Engineer: The target is a 2,3-diphosphoglycerate-dependent phosphoglycerate mutase from Pseudomonadota: MNGFADVADHYRSINIYWELNLNLYVVRHGETDANAEQRYLGALDVGLNAKGEAQAQELRLSIPSDAKTVIVSPLQRAQQTADIIFKDIDLPVVTVCGFRERSVGVFEGLTQTQARAQYPDLWRKNVTRGWNEAPTNGESIKDVVTRVAYELNQLIAAYRGESVVLIAHGFVAKTIRALAHQDFSDFFDWQLSNGCLLHVHLPEQFSPDFEHLMRTLPVQSAQ

The starting design is a 93-residue minibinder: DIKISAKSPRSVKLEFDGNTYKLNNGSPEGFQRFIEKVIAMMAADGASKEEIIEVLEALLAVLEQKIKKAKKSGESVDESNTEFLKQFLSALR

Where do they meet?

Analyst: The binder's third strand pairs with target V93 and T95, its following loop reaches target D90, and its first helix lies against target P92 and the helix bearing Q154 to Y159. All structures and outcomes here are computed, with no experiment behind them.

Engineer: How does the binder take N to Y at position 25?

Analyst: Predicted binding is much weaker. This loop asparagine has no steady target contact, yet tyrosine leaves the complex without a reliable pose. The ring may disturb the loop's shape.

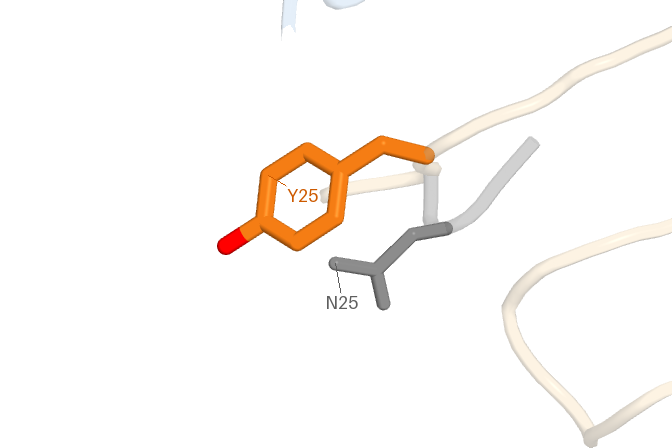
N to Y at position 25, with no target residue close enough to draw; close-ups show old side chains gray, new ones orange and target residues blue. Each close-up shows one of several predicted models, with close polar atoms joined by dashes; the text follows the consensus of the predictions, so the two can differ.

Engineer: And S to K at position 27?

Analyst: That candidate ranks far lower. The loop serine hydrogen-bonds to target D90 through both backbone and side chain, whereas the lysine version cannot be placed confidently. Opposite charge apparently cannot replace that short-range geometry.

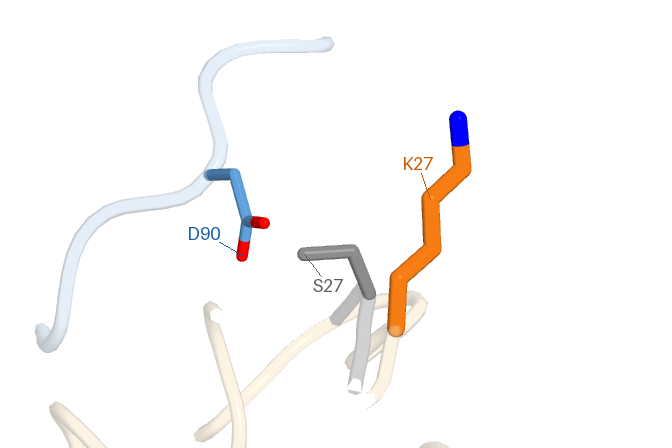
S to K at position 27, overlaid on the earlier pose beside target D90.

Engineer: What about G to K at position 26?

Analyst: It is predicted to diminish binding sharply. Glycine only grazes target D90, but with lysine the docking becomes uncertain. The loop may need glycine's backbone freedom.

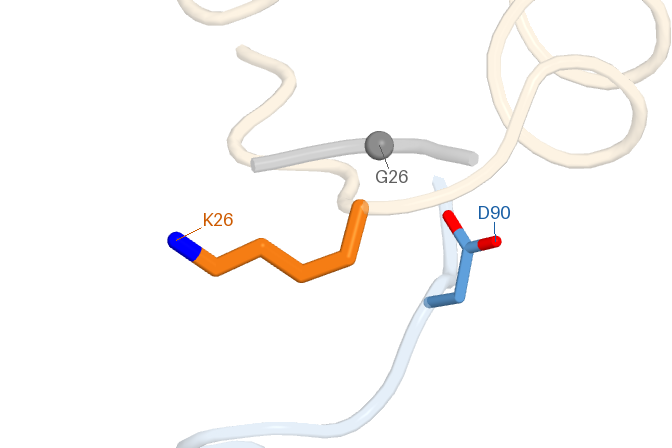
G to K at position 26, overlaid on the earlier pose near target D90.

Engineer: On the third strand, N to L at position 19?

Analyst: Predicted binding is greatly reduced. Asparagine brushes target T95 and V96, and leucine yields no dependable pose. Such faint contacts don't explain the loss.

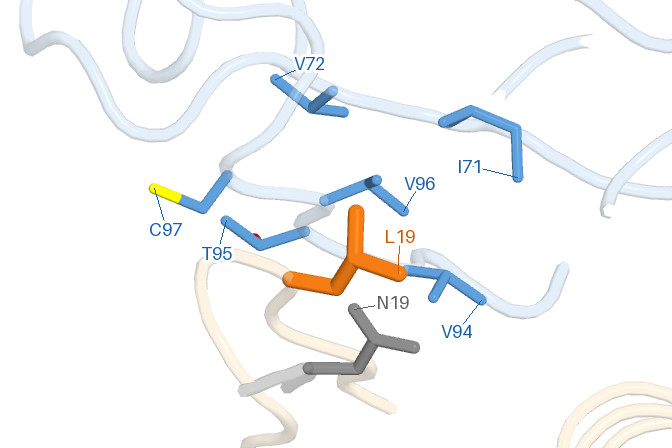
N to L at position 19, overlaid on the earlier pose near target V94, T95 and V96.

Engineer: Along that strand, K to Q at position 22?

Analyst: Predicted binding is stronger, and this becomes the running best. Both residues make the same backbone hydrogen bond with target V93. Removing the positive charge may help, though the contacts reveal no cause.

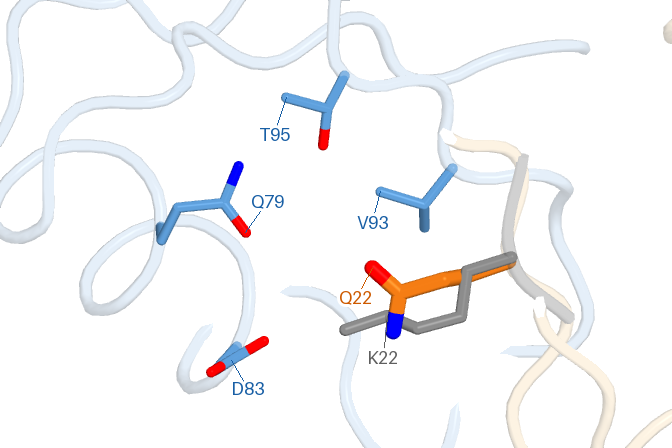
K to Q at position 22, with target Q79, D83, V93 and T95.

Engineer: With binder Q22 in place, what does S to K at position 27 do?

Analyst: It is again predicted to be very damaging. Serine's hydrogen bonds to target D90 give way to an unsettled pose, so the glutamine doesn't rescue this mutation.

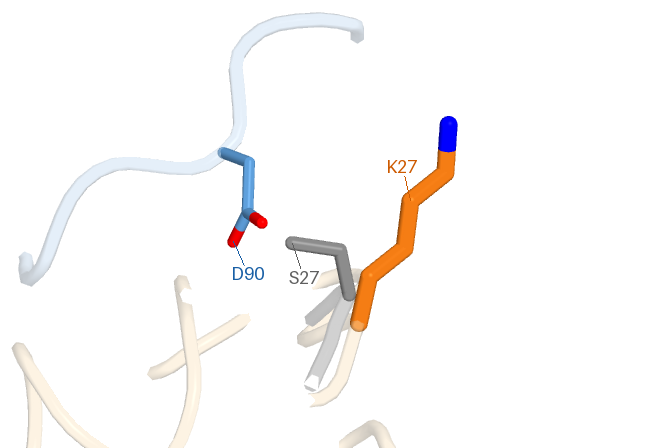
S to K at position 27, beside target D90.

Engineer: And S to T at position 27?

Analyst: Predicted binding is essentially unchanged, so the running best keeps serine. Threonine preserves the hydrogen bonds to target D90 and also rests against it. A short side chain with a hydroxyl seems to be what matters.

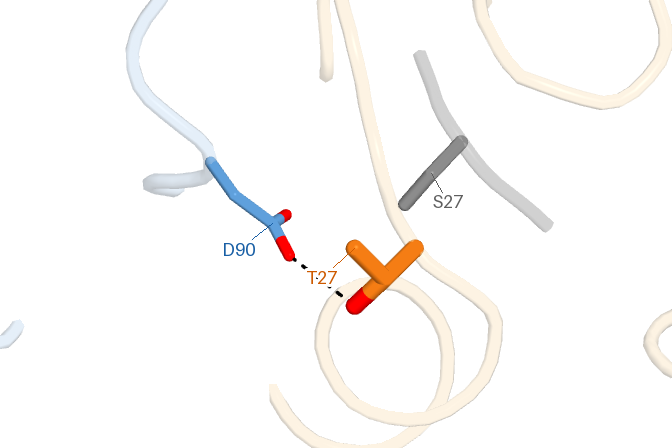
S to T at position 27, beside target D90.

Engineer: How about Q to P at position 22?

Analyst: This ranks far below the running best. Glutamine's backbone bonds to target V93, while proline gives no trustworthy pose. Lacking an amide hydrogen, proline probably breaks the strand pairing that lysine and glutamine both support.

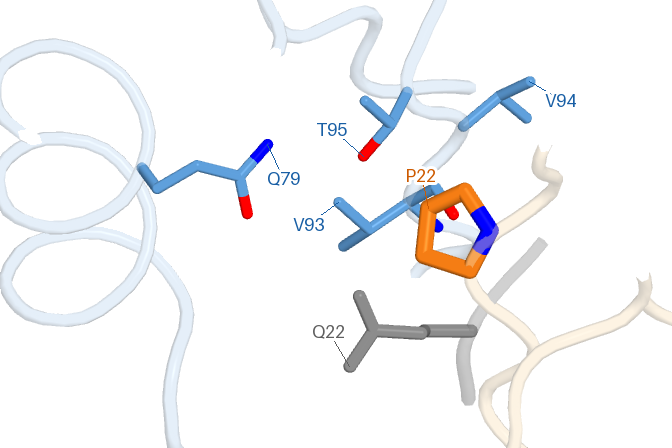
Q to P at position 22, overlaid on the earlier pose near target V93, V94 and T95.

Engineer: In the first helix, K to F at position 37?

Analyst: The mutation is predicted to diminish binding severely. Lysine lies against target P92 and Y159, hydrogen-bonds with Y159 and forms a salt bridge with target E162. With phenylalanine, no convincing arrangement emerges, perhaps because a rigid ring crowds this spot.

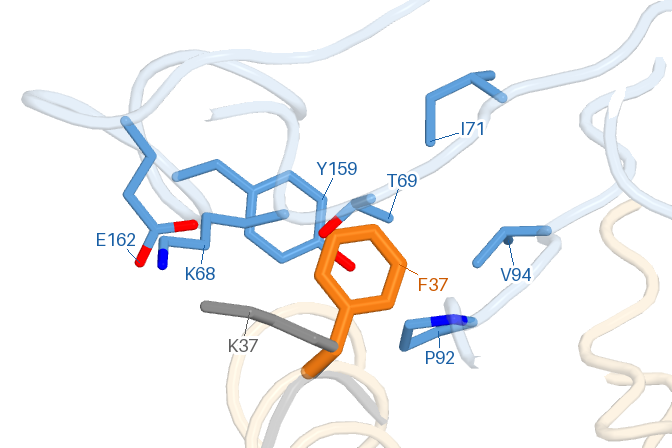
K to F at position 37, overlaid on the earlier pose among target T69, P92, Y159 and E162.

Engineer: What comes of L to K at position 23?

Analyst: Much weaker predicted binding. This strand leucine lightly touches target D90, L91 and P92, and lysine forms a salt bridge with D90. That pairing may not repay the loss of a hydrophobic side chain that could support the binder's fold.

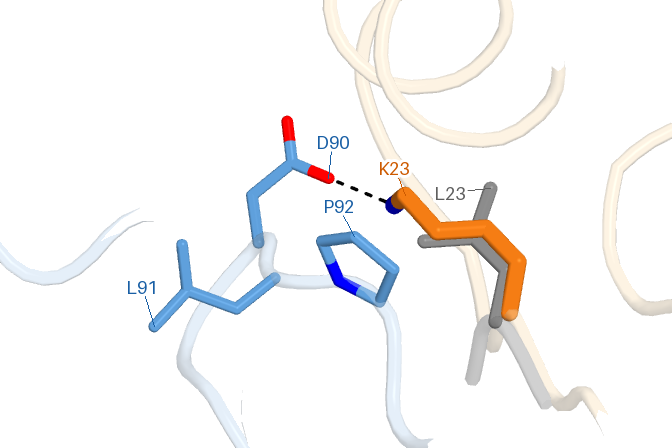
L to K at position 23, with target D90, L91 and P92.

Engineer: Back in the loop, G to N at position 26?

Analyst: It ranks far lower. Asparagine skims target D90 just as glycine does, so the contacts offer no explanation. As with lysine, adding a side chain may strain the loop.

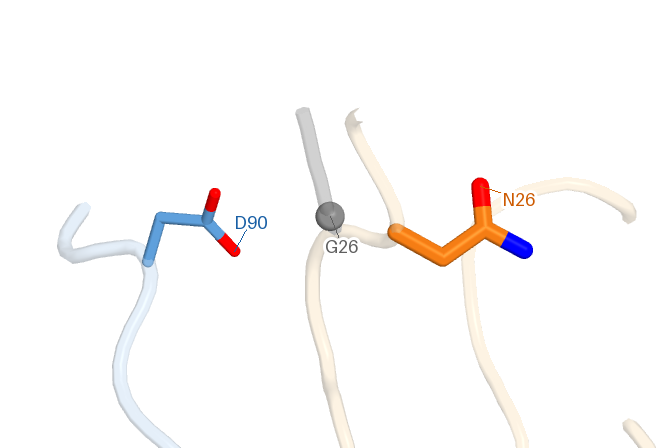
G to N at position 26, near target D90.

Engineer: And G to P at position 26?

Analyst: Predicted binding is heavily reduced. Glycine's slight contact with target D90 is replaced by a doubtful pose. Three quite different substitutes fare badly, suggesting that the turn depends on glycine itself.

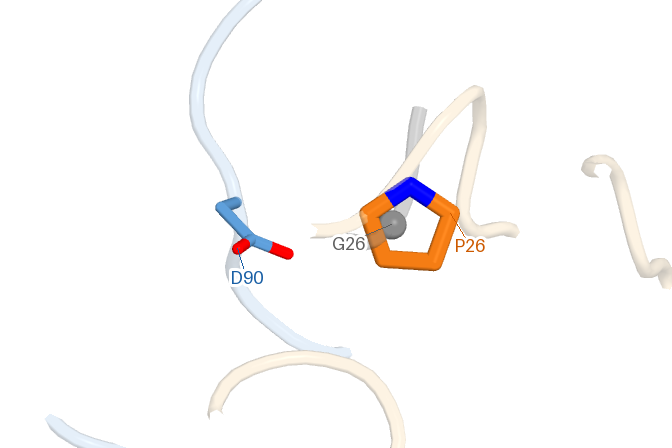
G to P at position 26, overlaid on the earlier pose near target D90.

Engineer: What about A to Y at position 44?

Analyst: That is predicted to be highly damaging. This helix alanine nestles against target A157 and A158, with a backbone hydrogen bond to target Q154. The tyrosine candidate has no reliable placement, likely because the helices sit too close for a ring.

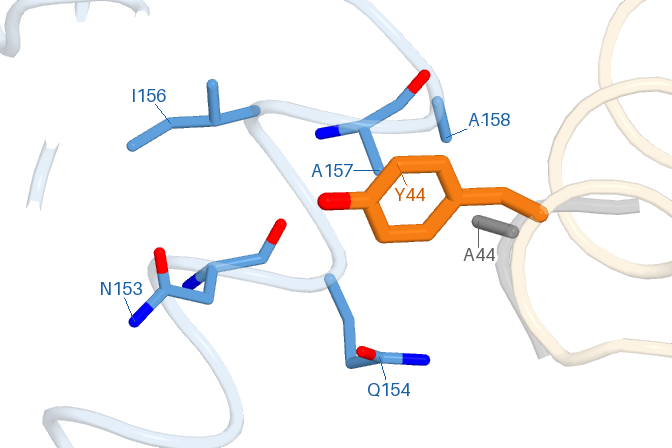
A to Y at position 44, overlaid on the earlier pose near target Q154, A157 and A158.

Engineer: How does N to I at position 24 fare?

Analyst: Predicted binding is far weaker. Asparagine, at the third strand's end, only just reaches target K87, and isoleucine leaves the pose uncertain. A branched side chain might distort the adjoining turn.

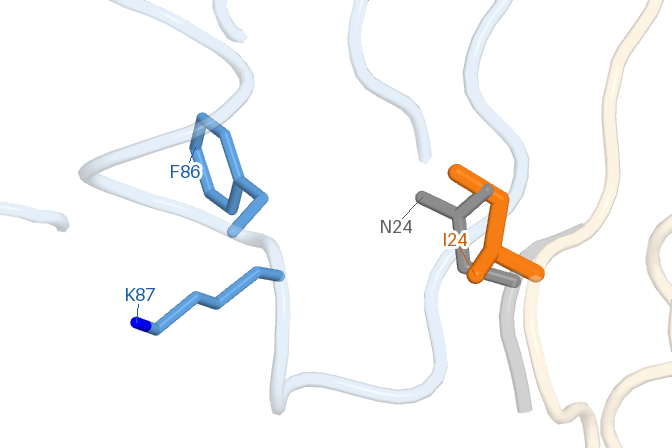
N to I at position 24, near target F86 and K87.

Engineer: And K to S at position 37?

Analyst: It is predicted to boost binding, and joins binder Q22 in the running best. Serine gives up lysine's salt bridge to target E162, its contact with P92 and its hydrogen bond with Y159, but still rests on Y159 and hydrogen-bonds to target T69. Elsewhere, binder G30 gains a backbone hydrogen bond to target D90, binder R33 meets target P92, and binder F88 meets target A8. A small residue may let the surfaces settle closer, which also fits phenylalanine's result.

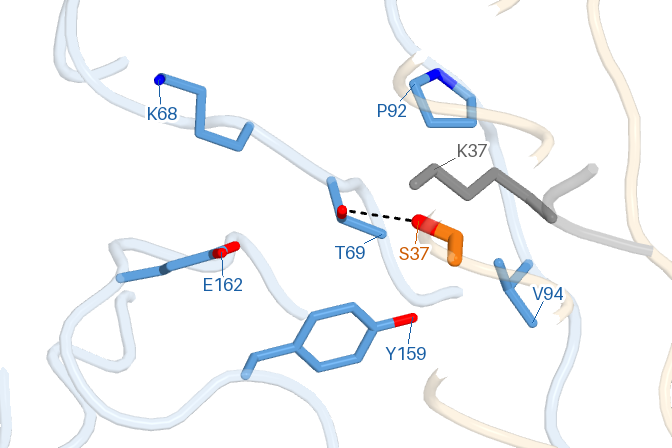
K to S at position 37, with target T69, P92, Y159 and E162.

Engineer: What about R to P at position 33?

Analyst: Predicted binding is sharply reduced. Arginine lies against target K68 and P92, while proline keeps only P92. Binder N25 picks up contact with target D90, but proline probably disrupts the first helix.

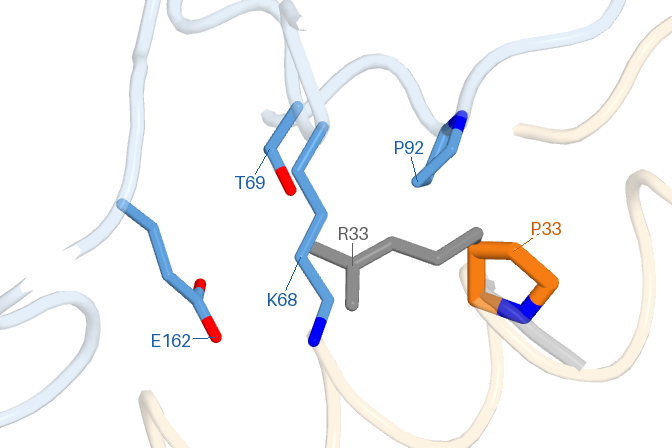
R to P at position 33, with target K68, T69, P92 and E162.

Engineer: Which design is best overall?

Analyst: The one carrying K to Q at position 22 and K to S at position 37. It ranks higher than the start and has a confidently predicted interface: DIKISAKSPRSVKLEFDGNTYQLNNGSPEGFQRFIESVIAMMAADGASKEEIIEVLEALLAVLEQKIKKAKKSGESVDESNTEFLKQFLSALR

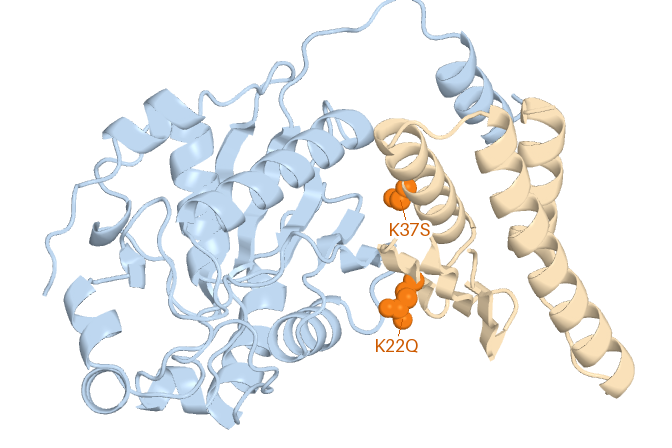
The final complex, with the target pale blue, the binder pale orange and side chains that differ from the start as orange spheres.

Engineer: So what does this target want from a binder?

Analyst: The predictions favor backbone pairing of binder T20 and Q22 with target T95 and V93, with neutral glutamine preferred at 22. They favor serine or threonine at binder position 27 for target D90, glycine at 26, and small residues on the helix: serine at 37 for target T69 and alanine at 44 against the target helix.

Hydrophobic contacts complete the modelled interface, although these positions are untested. Binder Y21 covers target V94, binder F34 covers target P92, and binder M41 meets target L155, A158 and Y159. Binder F84 and F88 lie on the target helix bearing F4.

In the binder, the predictions argue against proline at 22, 26 or 33, aromatic rings at 25, 37 or 44, hydrophobic replacements for N19 or N24, and lysine at 23, 26 or 27, despite the target's nearby negative charge.